Side-chain changes in a minibinder against shikimate kinase

The target is shikimate kinase from Bacteroidota: MHLILVGFMGSGKSTLGKRISEQMGRPLIDMDSRLEEKFGCSITAYVAEFGIDSFRSEEAELLIAIMKEPESVIATGGGTPCADGAIAFMREHGVVVHLSVSVPELTKRLKGNLSSRPLLADVHPDDLERVIGRNLLVRAACYGGAHAKWDNHSYDDDQLASKLSSIGWRLREAL

The starting binder has 80 residues: MTDSKEYKEEMIKYFIVALGGKPLSKKDLKKVKKLVDELFKFFQDKLEKSKKGKGFSKVKYAEDTEPAKKLYEHLDSLQQ

Co-folded model of the target and the binder:
Amino acid sequence: MHLILVGFMGSGKSTLGKRISEQMGRPLIDMDSRLEEKFGCSITAYVAEFGIDSFRSEEAELLIAIMKEPESVIATGGGTPCADGAIAFMREHGVVVHLSVSVPELTKRLKGNLSSRPLLADVHPDDLERVIGRNLLVRAACYGGAHAKWDNHSYDDDQLASKLSSIGWRLREAL
Amino acid sequence: MTDSKEYKEEMIKYFIVALGGKPLSKKDLKKVKKLVDELFKFFQDKLEKSKKGKGFSKVKYAEDTEPAKKLYEHLDSLQQ
Repeated sequence: MHLILVGFMGSGKSTLGKRISEQMGRPLIDMDSRLEEKFGCSITAYVAEFGIDSFRSEEAELLIAIMKEPESVIATGGGTPCADGAIAFMREHGVVVHLSVSVPELTKRLKGNLSSRPLLADVHPDDLERVIGRNLLVRAACYGGAHAKWDNHSYDDDQLASKLSSIGWRLREAL
Repeated sequence: MTDSKEYKEEMIKYFIVALGGKPLSKKDLKKVKKLVDELFKFFQDKLEKSKKGKGFSKVKYAEDTEPAKKLYEHLDSLQQ
């Protein structure tokens, strides 16, 4: 079973995913990085040129393809779980964990890198916290289908070991 | 394993913080809770009805659904 990390942009999916990958000896798959490598440009630039529907199709195709790779830690995009049926599909192939971070902390993490994210590319910094709060509340319904929710405000090795232990039985299940 | 009531309350709290800590009226808060409940029920119902091995939509997204549109519209009215 894969370990699949979902959550809003800035929730730490890639950073925590790398730590887990190193601890468990599983490959890390970062979906946004894979898509940008394929596109030859940022996701924001791709969406601006080809539209959100084209990006959504590419993202969905990648999600399907990576489930056939060796058991990995998967860092998904912030919108990946929001495709109709995507969460159910993820739950069939892995343990789905929602990384939860407060809106003020997300705002702090994202303040210096808005242009790399389609939802935030045109947002004035003064509006950032408001836009994050608005969009997180709607997307929370997508993330709520996860098997578990982890607070990801800090990286504590003892907390991580406990969190991994709490899902270890699910990672061994075929179903 | 996410407790849906506690989780929804936490997510609503995050939105209230994003308003600058300004309290919502009792009426506005009740409507936020109602619309959030409707959106979560919509997704929970879809999750329960999903067939194993069937795949998923490449074009239908949460934010494009009617419950999500209603919630967005209300949130926007609260944030001006």

The site spans two neighboring regions of the target. Binder helices lie across a largely nonpolar stretch from target Leu136 to Gly145, flanked by Arg134 and Lys149. A long binder loop follows target Cys82 to Asp84, between Arg56 and a pocket lined by Ala60, Leu63, Ile64, Ala86 and Phe89. All structures here are modeled, so every effect on binding is a prediction, not a measurement. Each candidate is compared with its parent, the best design so far.

The first candidate, Tyr61→Arg in the binder loop, leaves predicted binding about the same. Both side chains rest against target Arg56, Cys82 and Ala83. Arginine adds a salt bridge to target Glu59 and a hydrogen bond to the Gly79 backbone, but brings its positive charge near target Arg56 and Arg139. Attraction and repulsion may cancel, and the parent stays.

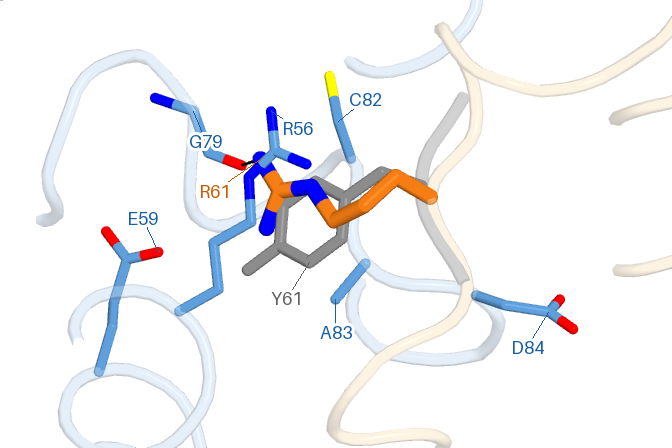
Tyr61→Arg, with the old side chain gray, the new one orange, and target residues including Arg56, Glu59 and Gly79 blue. Each close-up shows one of several predicted models, with close polar atoms joined by dashes; the text follows the consensus of the predictions, so the two can differ.

Ser57→Asn, in the same loop, is predicted to stabilize the complex. The backbone hydrogen bond to target Asp84 persists, although serine's packing against that residue is lost. Farther away, binder Tyr14 gains contact with target Leu136 and Ala140, and binder Tyr7 trades a hydrogen bond to Ala140 for one to target His98. The local contacts do not explain the gain. Asn57 is carried forward.

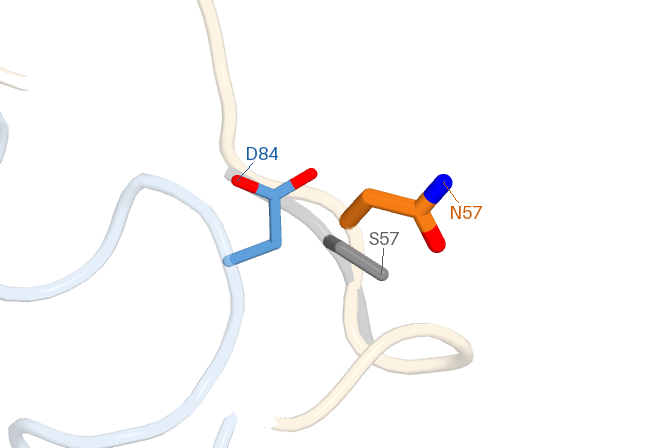
Ser57→Asn beside target Asp84.

With Tyr72→Ile in the third helix, predicted binding is weaker. Tyrosine lies against target Arg134, Leu137 and Val138 and hydrogen-bonds to the Arg134 backbone, whereas isoleucine reaches only Val138. The shorter, beta-branched side chain probably covers this surface too poorly, and it is dropped.

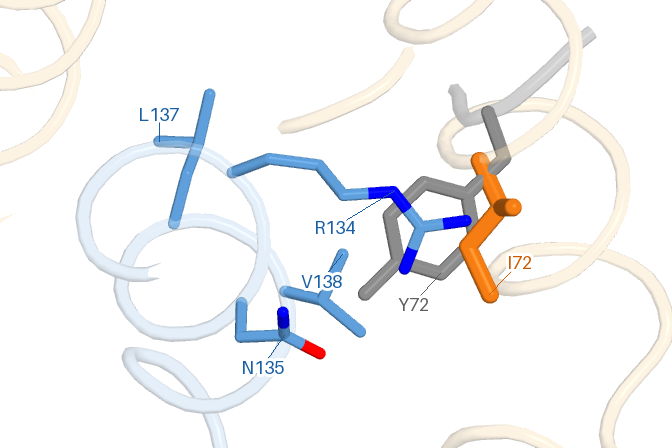
Tyr72→Ile with target Arg134, Asn135, Leu137 and Val138.

Thr2→Pro/Lys46→Arg/Lys52→Gly makes little difference to predicted binding. Near the binder's amino terminus, proline keeps contact with target Lys149 but loses Gly144. Arginine in the second helix preserves the salt bridge to target Asp84, as expected when charge is conserved, while glycine in the loop gives up most of lysine's contact with target Glu92. None is kept.

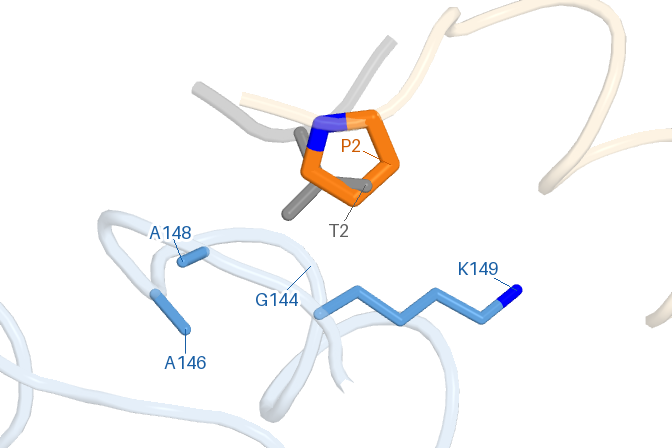
Thr2→Pro near target Gly144, Ala148 and Lys149.

Phe43→Thr/Phe56→Tyr/Lys58→Pro gives stronger predicted binding. In the loop, tyrosine fills much the same hydrophobic pocket as phenylalanine, and proline retains lysine's contact with target Ala60, perhaps while stiffening the backbone. Threonine in the second helix still meets target Ala141 but no longer Cys142, and binder Met11 now reaches target Ala140 and Ala141. No single change can be credited, and all three pass into the new parent.

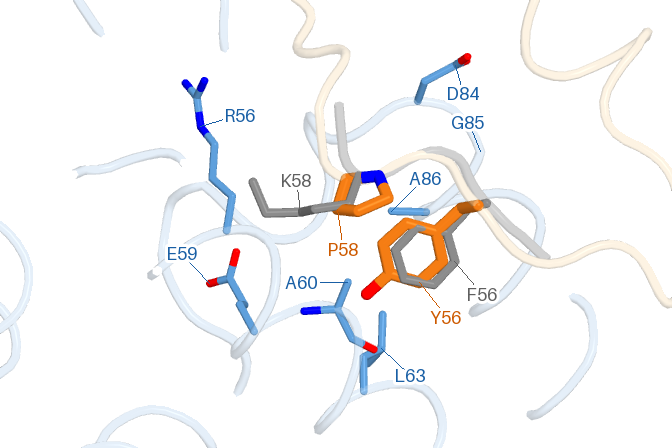
Phe56→Tyr and Lys58→Pro with target residues including Ala60, Leu63 and Ala86.

The next candidate, Tyr14→Val/Tyr56→Glu/Asp76→Asn, is predicted to destabilize the complex. Valine in the first helix cannot reach target Val103 or Ala140 as tyrosine does. Glutamate makes no lasting contact with the pocket, whose nonpolar lining would poorly accommodate a charge, and neighboring binder Asn57 loses its backbone bond to target Asp84. In the third helix, asparagine reduces the salt bridge with target Arg134 to a hydrogen bond. Any of these losses may contribute, and the parent stands.

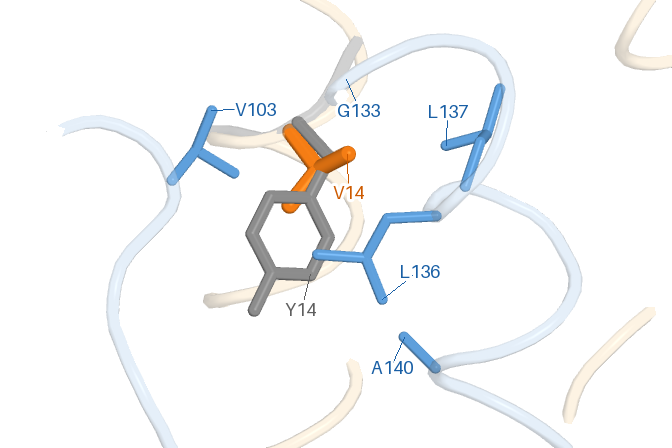
Tyr14→Val with target Val103, Gly133, Leu136, Leu137 and Ala140.

After Glu6→Gln/Glu10→Asp/Leu75→Ile, predicted binding is essentially unchanged. Both first-helix glutamates form salt bridges with target Lys149 in the parent. Glutamine gives up that pairing but aspartate maintains it, so one acidic partner may suffice. Isoleucine in the third helix only grazes target Arg134, which leucine contacts more fully. The changes are not adopted.

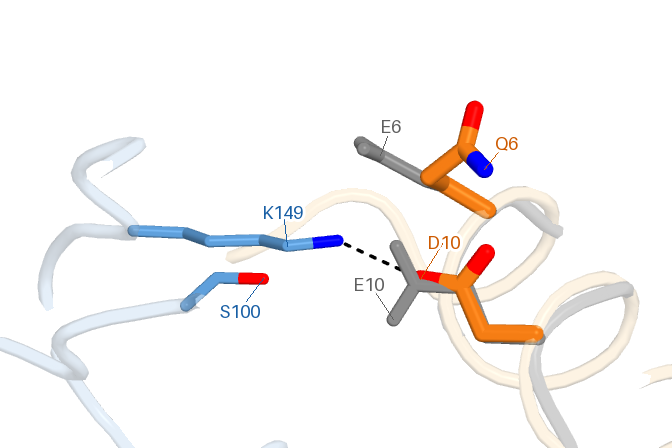
Glu6→Gln and Glu10→Asp near target Ser100 and Lys149.

Tyr61→Arg, tried again on the present parent, yields weaker predicted binding. Here tyrosine has a hydrogen bond to target Glu59. Arginine loses it and forms no salt bridge in its place, although it bonds to the target Gly79 backbone. It again sits near target Arg56, and binder Glu6 loses its salt bridge to target Lys149. The repulsion may be less well offset this time, and tyrosine stays.

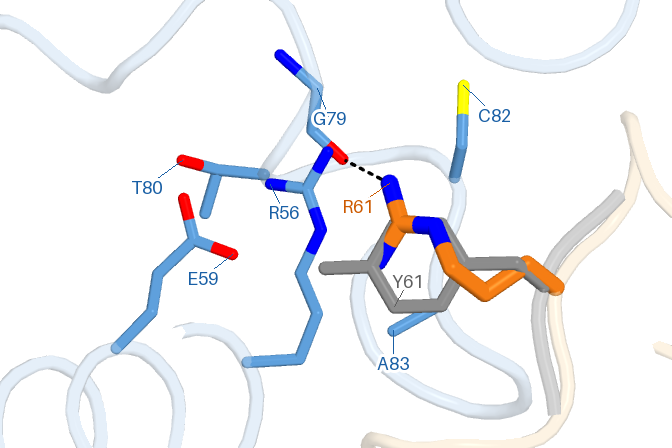
Tyr61→Arg among target Arg56, Glu59, Gly79, Cys82 and Ala83.

The loop change Gly55→Lys is predicted to be roughly neutral. Glycine has no persistent contact with the target, and lysine merely brushes target Gly85. The added side chain probably stays largely in solvent, and it is not kept.

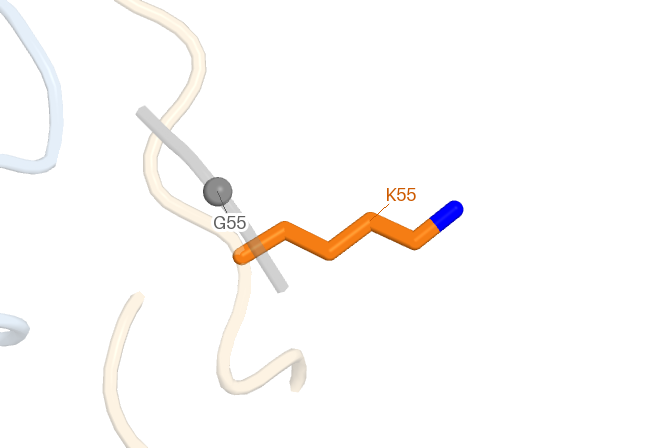
Gly55→Lys, with no target residue close enough to draw.

Predicted binding is far weaker with Tyr14→Leu/Val17→Glu/Thr43→Arg. Leucine keeps target Leu136 and Leu137 but loses Val103, Gly133 and Ala140. One helical turn along, glutamate abandons valine's contacts with target Glu129 and Gly133, possibly repelled by Glu129. Arginine exchanges threonine's contact with target Ala141 for hydrogen bonds to the Pro81 and Cys82 backbones. Poorer packing along the first helix is a plausible cause, though it is not isolated. The candidate is discarded.

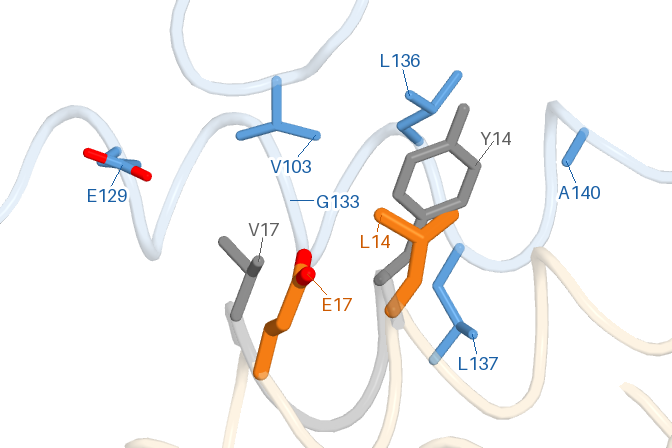
Tyr14→Leu and Val17→Glu with target residues including Val103, Glu129, Leu136 and Leu137.

Gly53→Pro/Ala68→Leu/Leu75→Tyr is predicted to destabilize the complex greatly. The binder shifts on the target, and proline, replacing a loop glycine with no stable contact, enters the pocket that binder Tyr56 occupies in the parent. The larger third-helix side chains only skim target Val138 and Arg134, and binder Lys46 loses its salt bridge to target Asp84. Proline may redirect the loop, or the added bulk may displace the helix. The parent is retained.

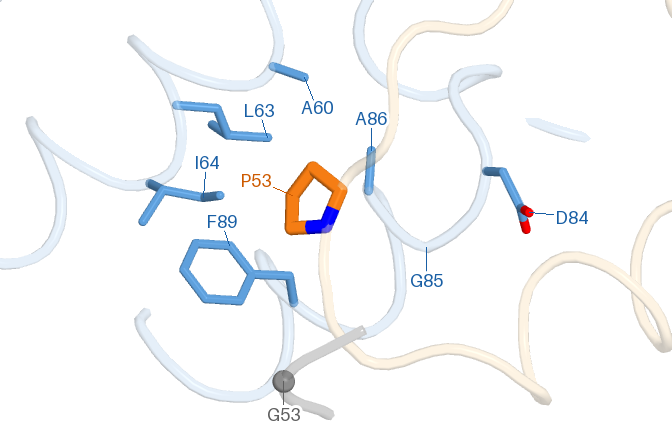
Gly53→Pro, with the old binder laid onto the new pose, near target Ala60, Leu63, Ile64 and Phe89.

Ala18→Tyr/Thr43→Met/Tyr56→Asn also makes predicted binding much weaker. Small, polar asparagine fails to hold the pocket, and the backbone bond between binder Asn57 and target Asp84 disappears, just as it does with glutamate at position 56. The new first-helix tyrosine meets target Arg130 in place of Arg134, while methionine adds contact with target Cys142. The recurring pattern suggests that an aromatic ring anchors the loop, although the other changes may share the blame. None is retained.

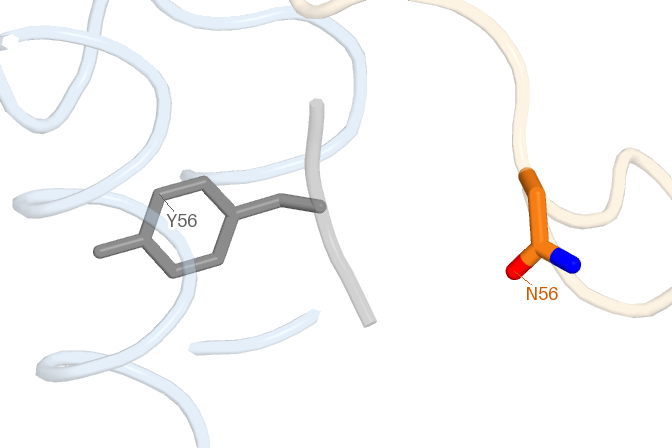
Tyr56→Asn, with the old binder laid onto the new pose and no target residue near enough to draw.

Phe40→Trp/Tyr61→Arg/Tyr72→Leu is predicted to stabilize the complex. In the second helix, the larger tryptophan ring extends from target Ala141 to Gly144, and binder Gln44 gains a hydrogen bond to the Ala141 backbone. Leucine loses tyrosine's hydrogen bond but, unlike the earlier isoleucine, keeps both target Arg134 and Val138. Arginine again bonds to the target Gly79 backbone close to Arg56. Since arginine alone is neutral or unfavorable in earlier parents, the gain may come from its companions or from the combination. All three are carried forward.

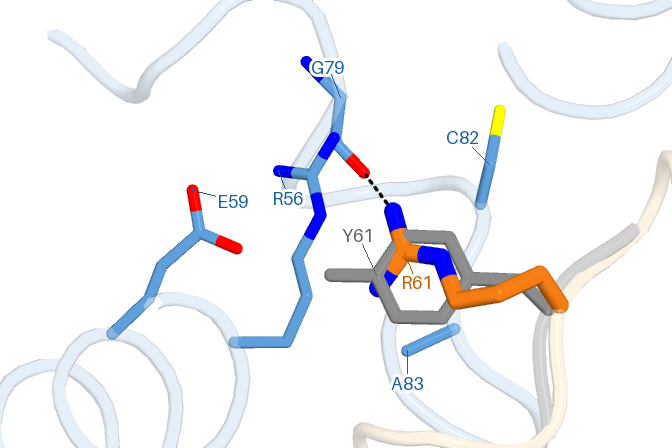
Tyr61→Arg with target Arg56, Glu59, Gly79, Cys82 and Ala83.

For Leu19→Ala/Leu39→Lys/Ala68→Leu, predicted binding is weaker. Alanine removes a faint contact with target Arg130, and leucine at binder position 68 meets target Val138 just as alanine does. Lysine in the second helix, like the leucine it replaces, lightly touches target Val138 and Ala141. A charge beside these nonpolar residues may be costly, but the contacts offer no clear explanation. The parent stays.

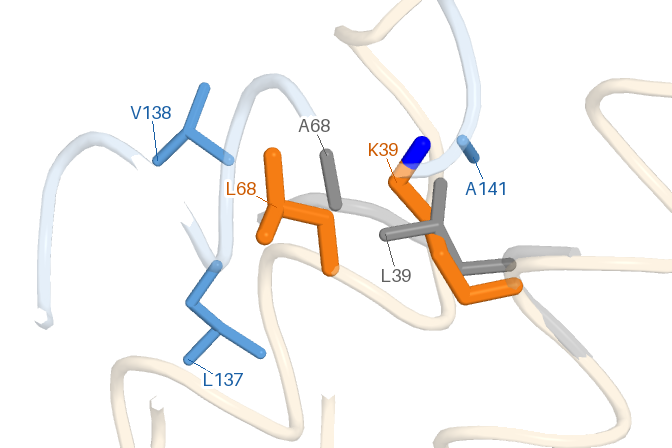
Leu39→Lys and Ala68→Leu near target Leu137, Val138 and Ala141.

Tyr14→Trp/Leu72→Glu/Asp76→Tyr is predicted to destabilize the complex. Tryptophan lies toward target Val101 and Ser102, keeping Val103 and Leu136 but leaving Gly133, Leu137 and Ala140. Glutamate preserves leucine's contacts while placing a charge against target Val138, and tyrosine touches target Arg134 without aspartate's salt bridge. Both the displaced ring and the lost ion pair may matter, and the changes are set aside.

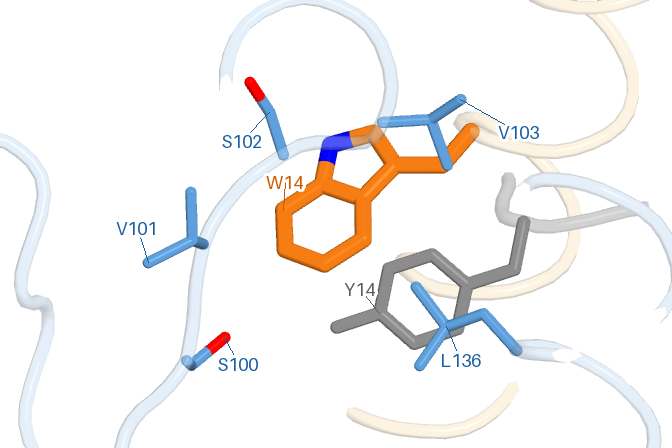
Tyr14→Trp, with the old binder laid onto the new pose, near target Val101, Ser102, Val103 and Leu136.

The best design carries Phe40→Trp/Phe43→Thr/Phe56→Tyr/Ser57→Asn/Lys58→Pro/Tyr61→Arg/Tyr72→Leu. Its interface is modeled with confidence, and its predicted binding is far stronger than that of the starting binder.

Its sequence is: MTDSKEYKEEMIKYFIVALGGKPLSKKDLKKVKKLVDELWKFTQDKLEKSKKGKGYNPVKRAEDTEPAKKLLEHLDSLQQ

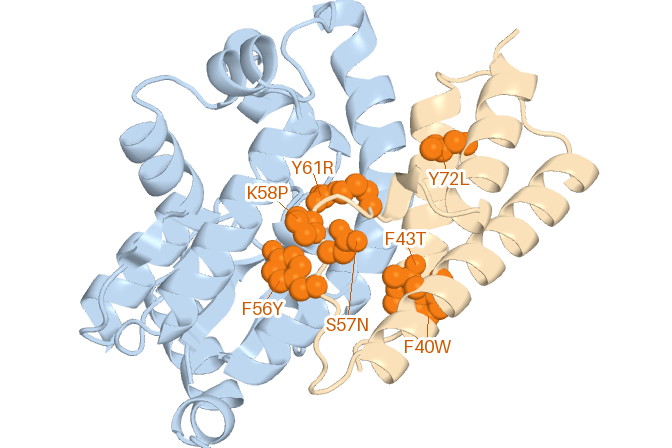
The final complex, with the target pale blue, the binder pale orange, and side chains that differ from the start as orange spheres.

Against this target, the predictions favor an aromatic ring at binder position 56, in the pocket around target Leu63 and Phe89, and tyrosine at binder position 14, spanning target Val103 to Ala140. As parts of successful combinations, they favor binder Trp40 and Thr43 over target Ala141, binder Pro58 beside target Ala60, and binder Leu72 across target Arg134 and Val138. Asparagine at binder position 57 is favored on its own. Around this packing, the best model retains loop backbone bonds to target Cys82 and Asp84, acidic side chains facing target Lys149 and Arg134, and binder Lys46 facing target Asp84.

The predictions disfavor isoleucine at binder position 72, and arginine at 61 depends on its context. With less certainty, because the changes come in groups, they also disfavor small polar or acidic residues at binder position 56, aliphatic residues or tryptophan at 14, charges at 17 and 39, proline at 53, leucine at 68, and loss of the acid at 76.